The target is a GLPGLI family protein from Bacteroidota, or possibly one domain of it: MKNTYIYSLLLVLVFSITTFGQEKTWLIEYRAISNSGAVGTGNILIFNKNNSLYGKLKSNNKDNDRKDERIDNNLYIRTNKKSLVYKDLEKNLMISNEKIFLDNYEVQDVNNIFNWKLTEEKKEILGRICKKAIVDFRGRTYAAYYDESLKYPFGPWKFSGLPGVILEIKSEDNFIKYEASYIKTSEDTIDNPFKNSSDLIPFQKYKEMYIEKYKENTAERKVGDRTVKSEMSKGGKEIYIDF

The starting binder is a nanobody, numbered sequentially rather than by an antibody scheme: QVQLVESGGGLVQAGDSLRLSCAASGRTFSIKAVAWFRQAPGKEREFVAAIEWEDGDPYYADSVRGRFTISKDNAKNTVNLRMNSLKSEDTAIYYCAASRSLDLSTIGLPSGYNYWGQGTQVTVSS

Predicted starting complex, target first:
């Protein structure tokens, strides 16, 4: 009788702990700034202790004739089929939407792919003291500023693995810069948007497919009496084409 | 090939709003991005805003961010630029442009675009 109540109480406590999900969730919006001077907005990172989701904010205004420029109520980070990056630290898992021309892929990769060089250089961002770190990642060198007071190893896009959240990161060739515009807590939960995917492909296979498509689209070929060729980018943020 | 036709330009007063439209026709399936550029007399064309064709993600020049909004109407294959709080320095010929590629390093550069409209005049008087 007493042992039965003890086991029942322990089961309730374990169930209650696992069902509350009381870990703090954070939200950061980043501006994405290219060397062409274009500024992308609506880049949202939502994260907790173990998981992050990064993607573009979606407006629900169909023509914006009278809409505000700001999306401030219930940020729509649960956008369908967008350029998402999902991370799970315990599983060492990263899943992202990727493209090769018109074809879309869900690509599985790992999180522990950043070999950061930590420095003691400091910068204040949004009233927060940040430290500088440097990484070479897939063809570019990046300088990041991370906030150690916010001990979550996440950042915009694919970046992770620093002892604090990234508030600014820039490629040293000025191809892209992300900078945080604001930080807040969030009531949203983070679900894996890829949990029902049946066609995850490994990053190495995606990279091989990209390279193969690049070769096809830079080769000359004949269509009837004509010689036709097209050009495909050697890469964007990730550069795979070695010469 | 892709054809682009701008409309909606005109003369307005500072502080007014104006909406430009860009209608795309032809082989629109090849479009990856559409942008607005502008050119004032004696100046080079400058980037105003761009939108990804498929996903509708917007990009802006710093000089117009917060005042201008770019959007796409998928049913009509049109890209719209709503310009609020217009200033005299917004006076220019506005060009619609389309690209077969989506590349962040060139999305704000005229060299990143394959097809161009003929332009529509916007004049903002003080």
């Amino acid at each position: 009788m007493k042992n039965t109540y003890i086991y029942s109480l322990l089961l309730v406590l374990v169930f209650s702990i696992t069902t509350f999900g009381q870990e703090k969730t954070w939200l950061i919006e980043y501006r994405a700034i290219s060397n062409s001077g274009a500024v992308g907005t609506g880049n949202i990172l939502i994260f907790n202790k173990n998981n992050s989701l990064y993607g573009k904010l979606k407006s629900n205004n169909k023509d914006n004739d009278r809409k505000d420029e700001r999306i401030d109520n219930n940020l729509y980070i649960r956008t369908n089929k967008k350029s998402l990056v999902y991370k799970d630290l315990e599983k060492n898992l990263m899943i992202s939407n990727e493209k090769i021309f018109l074809d879309n892929y869900e690509v599985q990769d790992v999180n522990n792919i950043f070999n950061w060089k930590l420095t003691e250089e400091k910068k204040e961002i949004l009233g927060r003291i940040c430290k500088k770190a440097i990484v070479d990642f897939r063809g570019r060198t990046y300088a990041a500023y991370y906030d150690e007071s916010l001990k979550y190893p996440f950042g915009p896009w694919k970046f992770s693995g620093l002892p604090g959240v990234i508030l600014e990161i820039k490629s040293e060739d000025n191809f892209i810069k992300y900078e945080a515009s604001y930080i807040k807590t969030s009531e949203d939960t983070i679900d894996n948007p890829f949990k029902n995917s049946s066609d995850l492909i490994p990053f190495q296979k995606y990279k091989e497919m990209y390279i193969e498509k690049y070769k096809e689209n830079t080769a000359e070929r004949k269509v009837g009496d004509r010689t036709v060729k097209s050009e495909m980018s050697k890469g964007g943020k990730e550069i795979y084409i070695d010469f | 090939q892709v054809q682009l036709v701008e409309s909606g330009g005109g003369l307005v007063q500072a502080g007014d709003s104006l909406r430009l439209s860009c209608a795309a026709s032809g082989r629109t399936f090849s479009i990856k991005a559409v942008a607005w550029f502008r050119q004032a007399p004696g100046k080079e064309r400058e980037f105003v805003a761009a939108i990804e064709w498929e996903d509708g993600d917007p990009y802006y020049a710093d000089s117009v961010r917060g005042r201008f909004t770019i959007s796409k109407d998928n049913a009509k294959n049109t890209v719209n630029l709503r310009m609020n709080s217009l200033k005299s320095e917004d006076t220019a010929i506005y060009y619609c442009a389309a690209s077969r590629s989506l590349d962040l390093s060139t999305i704000g550069l005229p060299s990143g675009y394959n097809y161009w409209g003929q332009g529509t005049q916007v004049t903002v008087s003080s």

The site centres on target residues S34 to G40, a stretch of small side chains spanning strand and loop. Binder Y59 in CDR2 lies against target A38, V39 and G40, while framework Y60 pairs its backbone with target V39. The CDR3 backbone hydrogen-bonds to target S34 and S36. All structures and rankings here come from computation, and no affinity has been measured. Each candidate is built from, and compared with, the working design, the best so far.

What does K32A+E54D do? Predicted binding is essentially unchanged, so the working design stays. In CDR1, K32 only grazes target L102, and alanine has no steady contact. In CDR2, position 54 brushes target K99 with either acid. Binder D57 gains a salt bridge to target R78, without evident benefit.

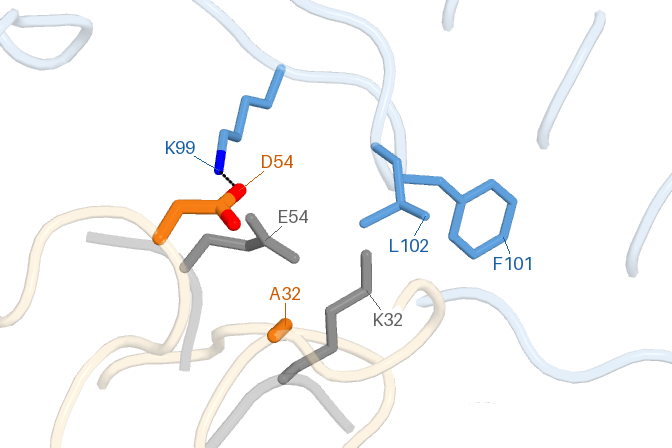
K32A+E54D is shown near target K99, F101 and L102, with old side chains gray, new ones orange and target residues blue. Only one of the repeated predictions is pictured each time, with dashes for its possible hydrogen bonds; some don't hold up in repeat predictions, and the text doesn't count them.

How does S105T+L109I fare in CDR3? It is predicted to bind worse and is dropped. S105 rests against target F175 and L109 against target S36, but the candidate has no reliable pose to compare. Both new residues branch next to the backbone, which might strain the loop.

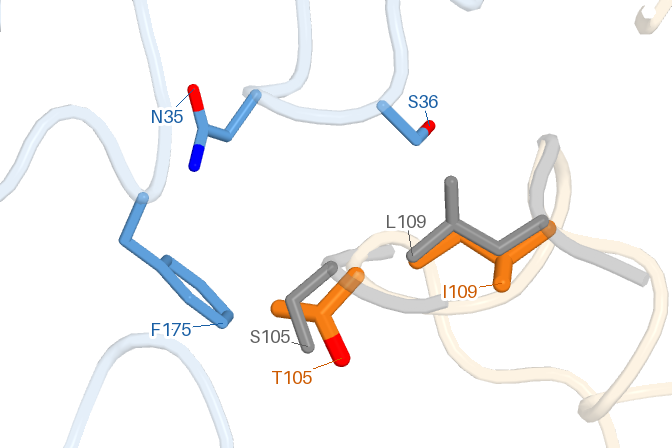
S105T+L109I is shown with target N35, S36 and F175.

And S105T+G108L? This candidate ranks lower and is set aside, its placement uncertain. G108 hydrogen-bonds through its backbone to target S36, where a leucine may not fit. Since this pair and the previous one share S105T, threonine could also account for both results.

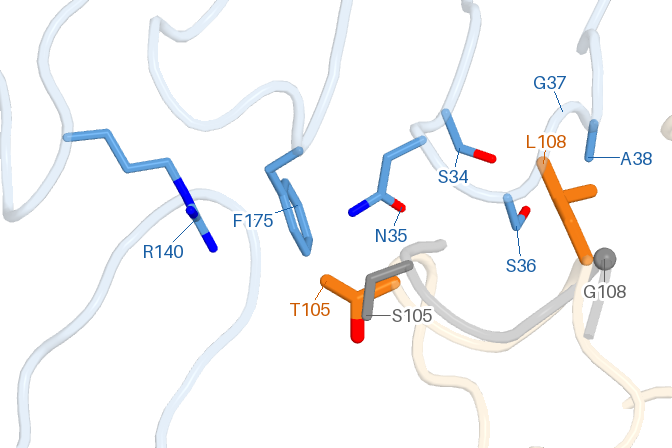
S105T+G108L is laid onto the earlier pose beside target S34 to A38 and F175.

What happens with Y59W in CDR2? Predicted affinity increases greatly, and this becomes the working design. The pose shifts, and tryptophan keeps tyrosine's contacts with target A38, V39 and G40 while also reaching target A32. Small residues leave a shallow surface exposed, which the broader ring probably covers more fully.

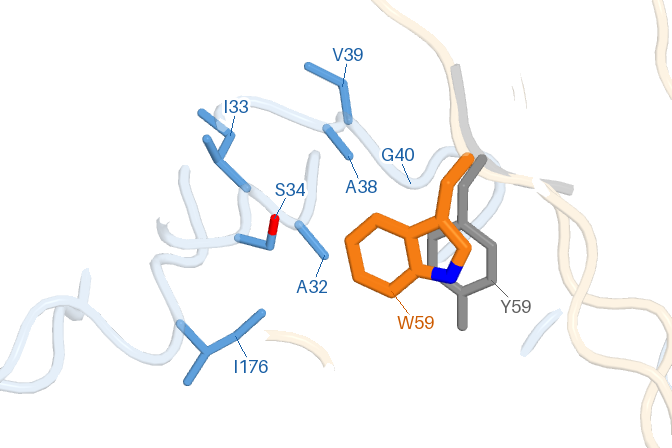
Y59W is shown with target A32, A38, V39 and G40.

How does D57Q+W59H compare? Predicted binding is far weaker, so neither substitution is kept. D57 had leaned on target K56 and W59 had covered the shallow patch, whereas the candidate finds no dependable pose. The smaller, more polar ring at 59 is a plausible cause, though the lost charge at 57 may contribute.

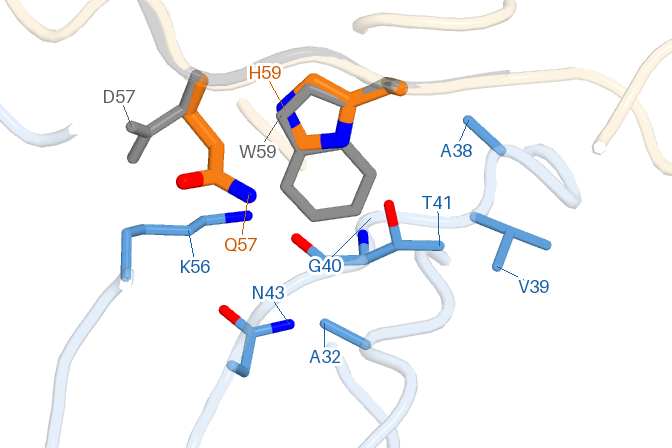
D57Q+W59H is laid onto the earlier pose near target A32, A38 to T41 and K56.

What about E54Y+I107Y? The pair ranks far lower and is discarded, with no trustworthy pose. E54 had lain against target K99, and I107 in CDR3 had skimmed target S34, S36 and A38. Removing an acid beside a lysine could be costly, as could crowding CDR3 with a ring.

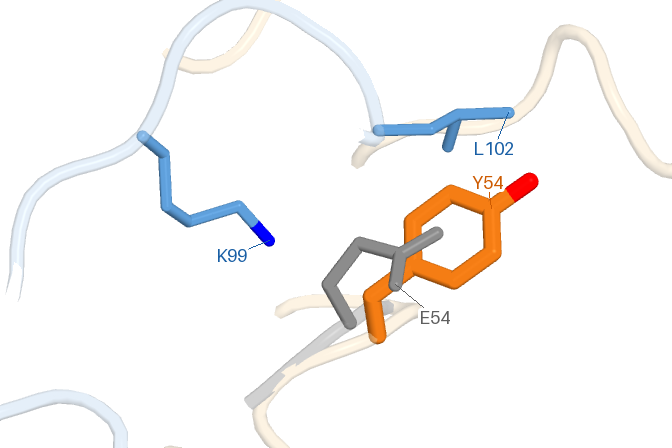
E54Y is laid onto the earlier pose beside target K99 and L102.

What is the effect of L104I in CDR3? It is predicted to be helpful and joins the working design. The backbone hydrogen bond to target S34 and the packing against target F175 persist, and isoleucine also reaches target I176. Its different branching seems to suit this hydrophobic spot.

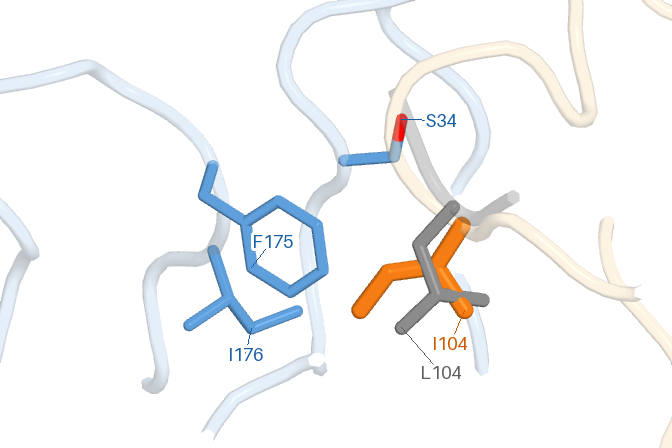
L104I is shown with target S34, F175 and I176.

Where does F29V+D55G rank? It ranks lower and is not retained. Position 29 in CDR1 makes no lasting target contact with either residue. In CDR2, D55 forms a salt bridge with target K99, whereas glycine merely brushes target R78 and K81. Losing that charge pair is the likelier explanation, although F29V could affect the nanobody's own fold.

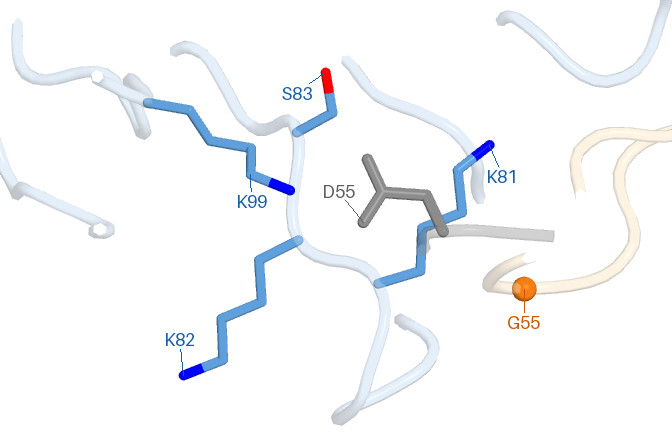
D55G is shown with target K81, K82, S83 and K99.

What does E54D+D57H do to CDR2? The candidate is predicted to bind better, and both substitutions are carried forward. D54 keeps the salt bridge to target K99 and adds a backbone hydrogen bond to target N80. Position 57 gives up a salt bridge to target K81, but histidine hydrogen-bonds to the backbone of target T41 and L57 and packs against target G42 as well as K56.

The pose also shifts: binder E52 and D55 now form salt bridges with target K56, and binder G56 pairs backbones with target S59. E54D made no difference alongside K32A, which hints at a role for histidine, but neither substitution is tested alone.

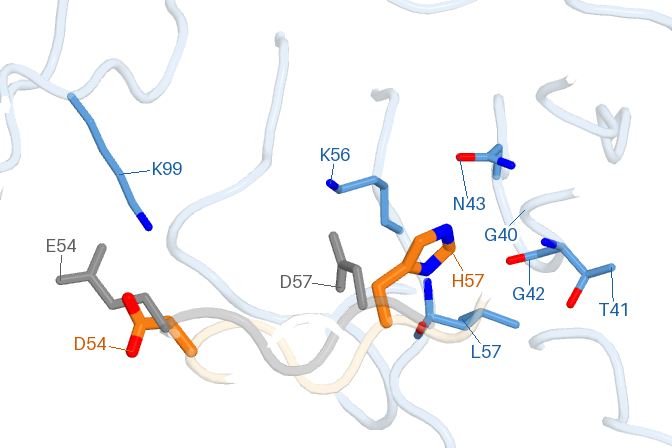
E54D+D57H is shown with target T41, G42, K56, L57 and K99.

How does D55Q fare? Predicted affinity decreases sharply, and the aspartate stays. D55 forms a salt bridge with target K56 and both hydrogen-bonds to and rests against target N80. With glutamine, no pose is credible. Glutamine and the earlier glycine both lack the charge, suggesting that this lysine-rich region needs an acid here.

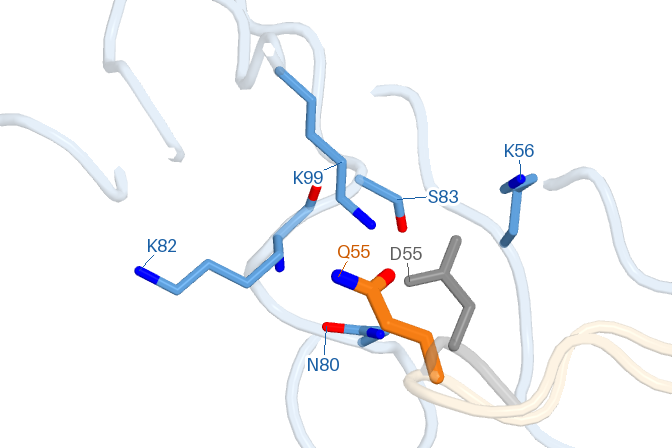
D55Q is laid onto the earlier pose near target K56, N80 and K99.

What follows from P58Q in CDR2? It is predicted to be harmful and is left behind. Proline sits against target S59, while glutamine makes only glancing contacts with target V39 to T41, K56 and K58. Binder neighbours suffer too: D55 loses its bridge to target K56, G56 its bond to target S59, and H57 its packing on target G42. Proline's rigidity may hold them in place.

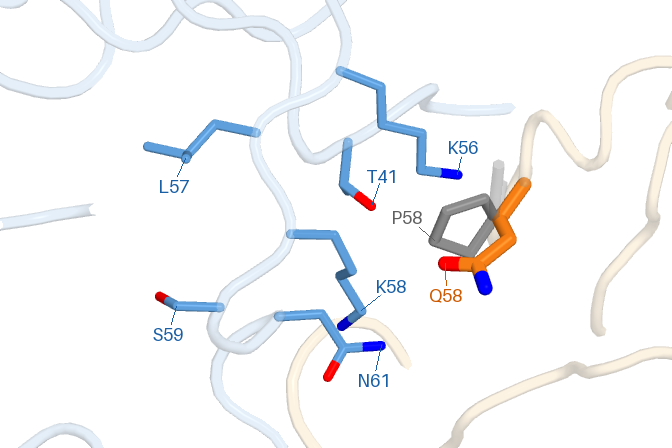
P58Q is shown with target T41, K56, K58 and S59.

How does G56D+I107L compare? It ranks higher and becomes the working design. D56 preserves the backbone bond to target S59 and adds packing against target K58, where a negative charge is plausibly welcome, though no salt bridge appears. L107 only skims target S36 and A38, much as isoleucine did. The contacts point toward G56D, but the two effects cannot be separated.

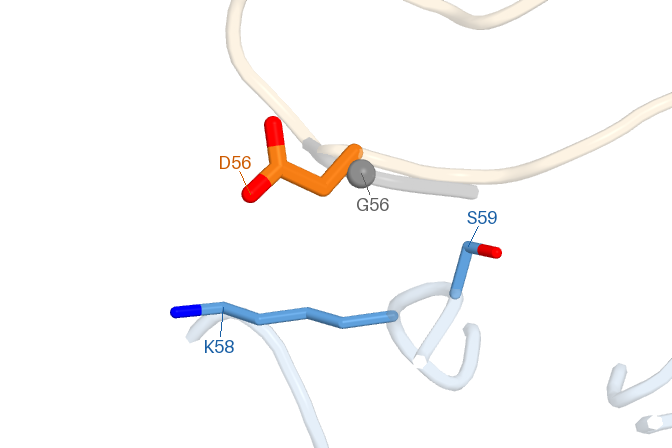
G56D is shown with target K58 and S59.

What about P58T? Predicted binding is much weaker, so proline remains. Threonine trades packing on target S59 for a backbone bond with target T41, and the pose shifts. Binder D55 gains a hydrogen bond to target S83, but both it and E52 lose their bridges to target K56, and binder D54 loses its bond to target N80. As with glutamine, the loop seems to depend on proline for its shape.

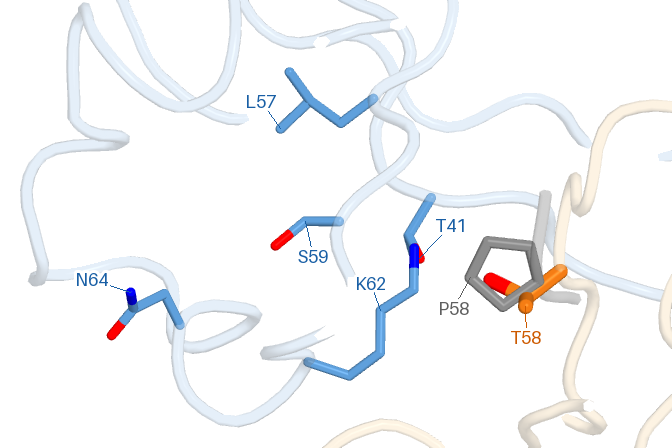
P58T is shown with target T41, L57 and S59.

What does K32L do in CDR1? It is predicted to be harmless but no improvement, and is not adopted. Lysine grazes target F101 and L102, while leucine packs against L102. Together with the earlier alanine result, this suggests that the position matters little.

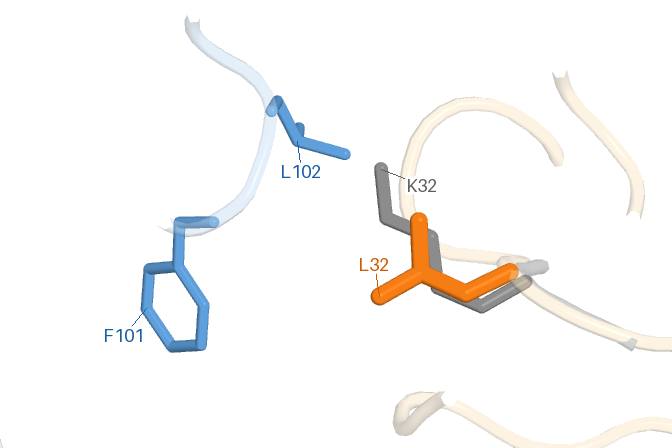
K32L is shown with target F101 and L102.

How does W59Y+R100G fare? It is predicted to bind far worse and is rejected. The nanobody adopts a different pose, in which Y59 only brushes target A38, V39, G40 and K56. In CDR3, R100 had grazed target E231, and glycine instead makes a backbone hydrogen bond to target K99. The result fits tryptophan's earlier advantage, though R100G may share the blame.

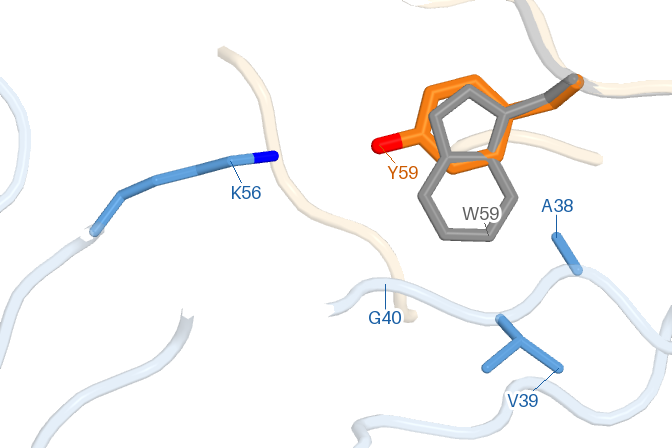
W59Y is shown with the old binder laid onto the new pose, near target A38, V39, G40 and K56.

The best design carries E54D+G56D+D57H+Y59W+L104I+I107L, has a confidently modelled interface and ranks far above the start: QVQLVESGGGLVQAGDSLRLSCAASGRTFSIKAVAWFRQAPGKEREFVAAIEWDDDHPWYADSVRGRFTISKDNAKNTVNLRMNSLKSEDTAIYYCAASRSLDISTLGLPSGYNYWGQGTQVTVSS

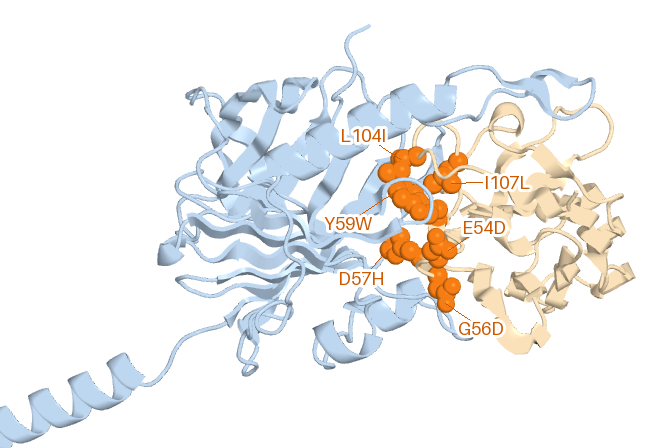
The whole final complex is shown with the target pale blue, the binder pale orange and the side chains that differ from the start as orange spheres.

For this target, the predictions favor a broad aromatic ring at binder position 59, with tryptophan covering target A32 and A38 to G40. They favor an acidic CDR2, with E52, D54 and D55 meeting target K56 and K99, and D56 beside target K58. Histidine at 57 suits the exposed target backbone at T41 and L57, and proline at 58 appears to organize the loop.

In CDR3, the predictions favor isoleucine at 104, with S105 against target F175, and G108 and L109 against target S36. The framework contributes as well, through F47 on target A38 and the Y60 backbone on target V39, while CDR1 position 32 offers little.

The changes to avoid are neutralizing D55, replacing P58 and shrinking W59. Tyrosines at 54 and 107, and the substitutions tried at 105, 108 and 109, also warrant caution, although that evidence comes only from pairs.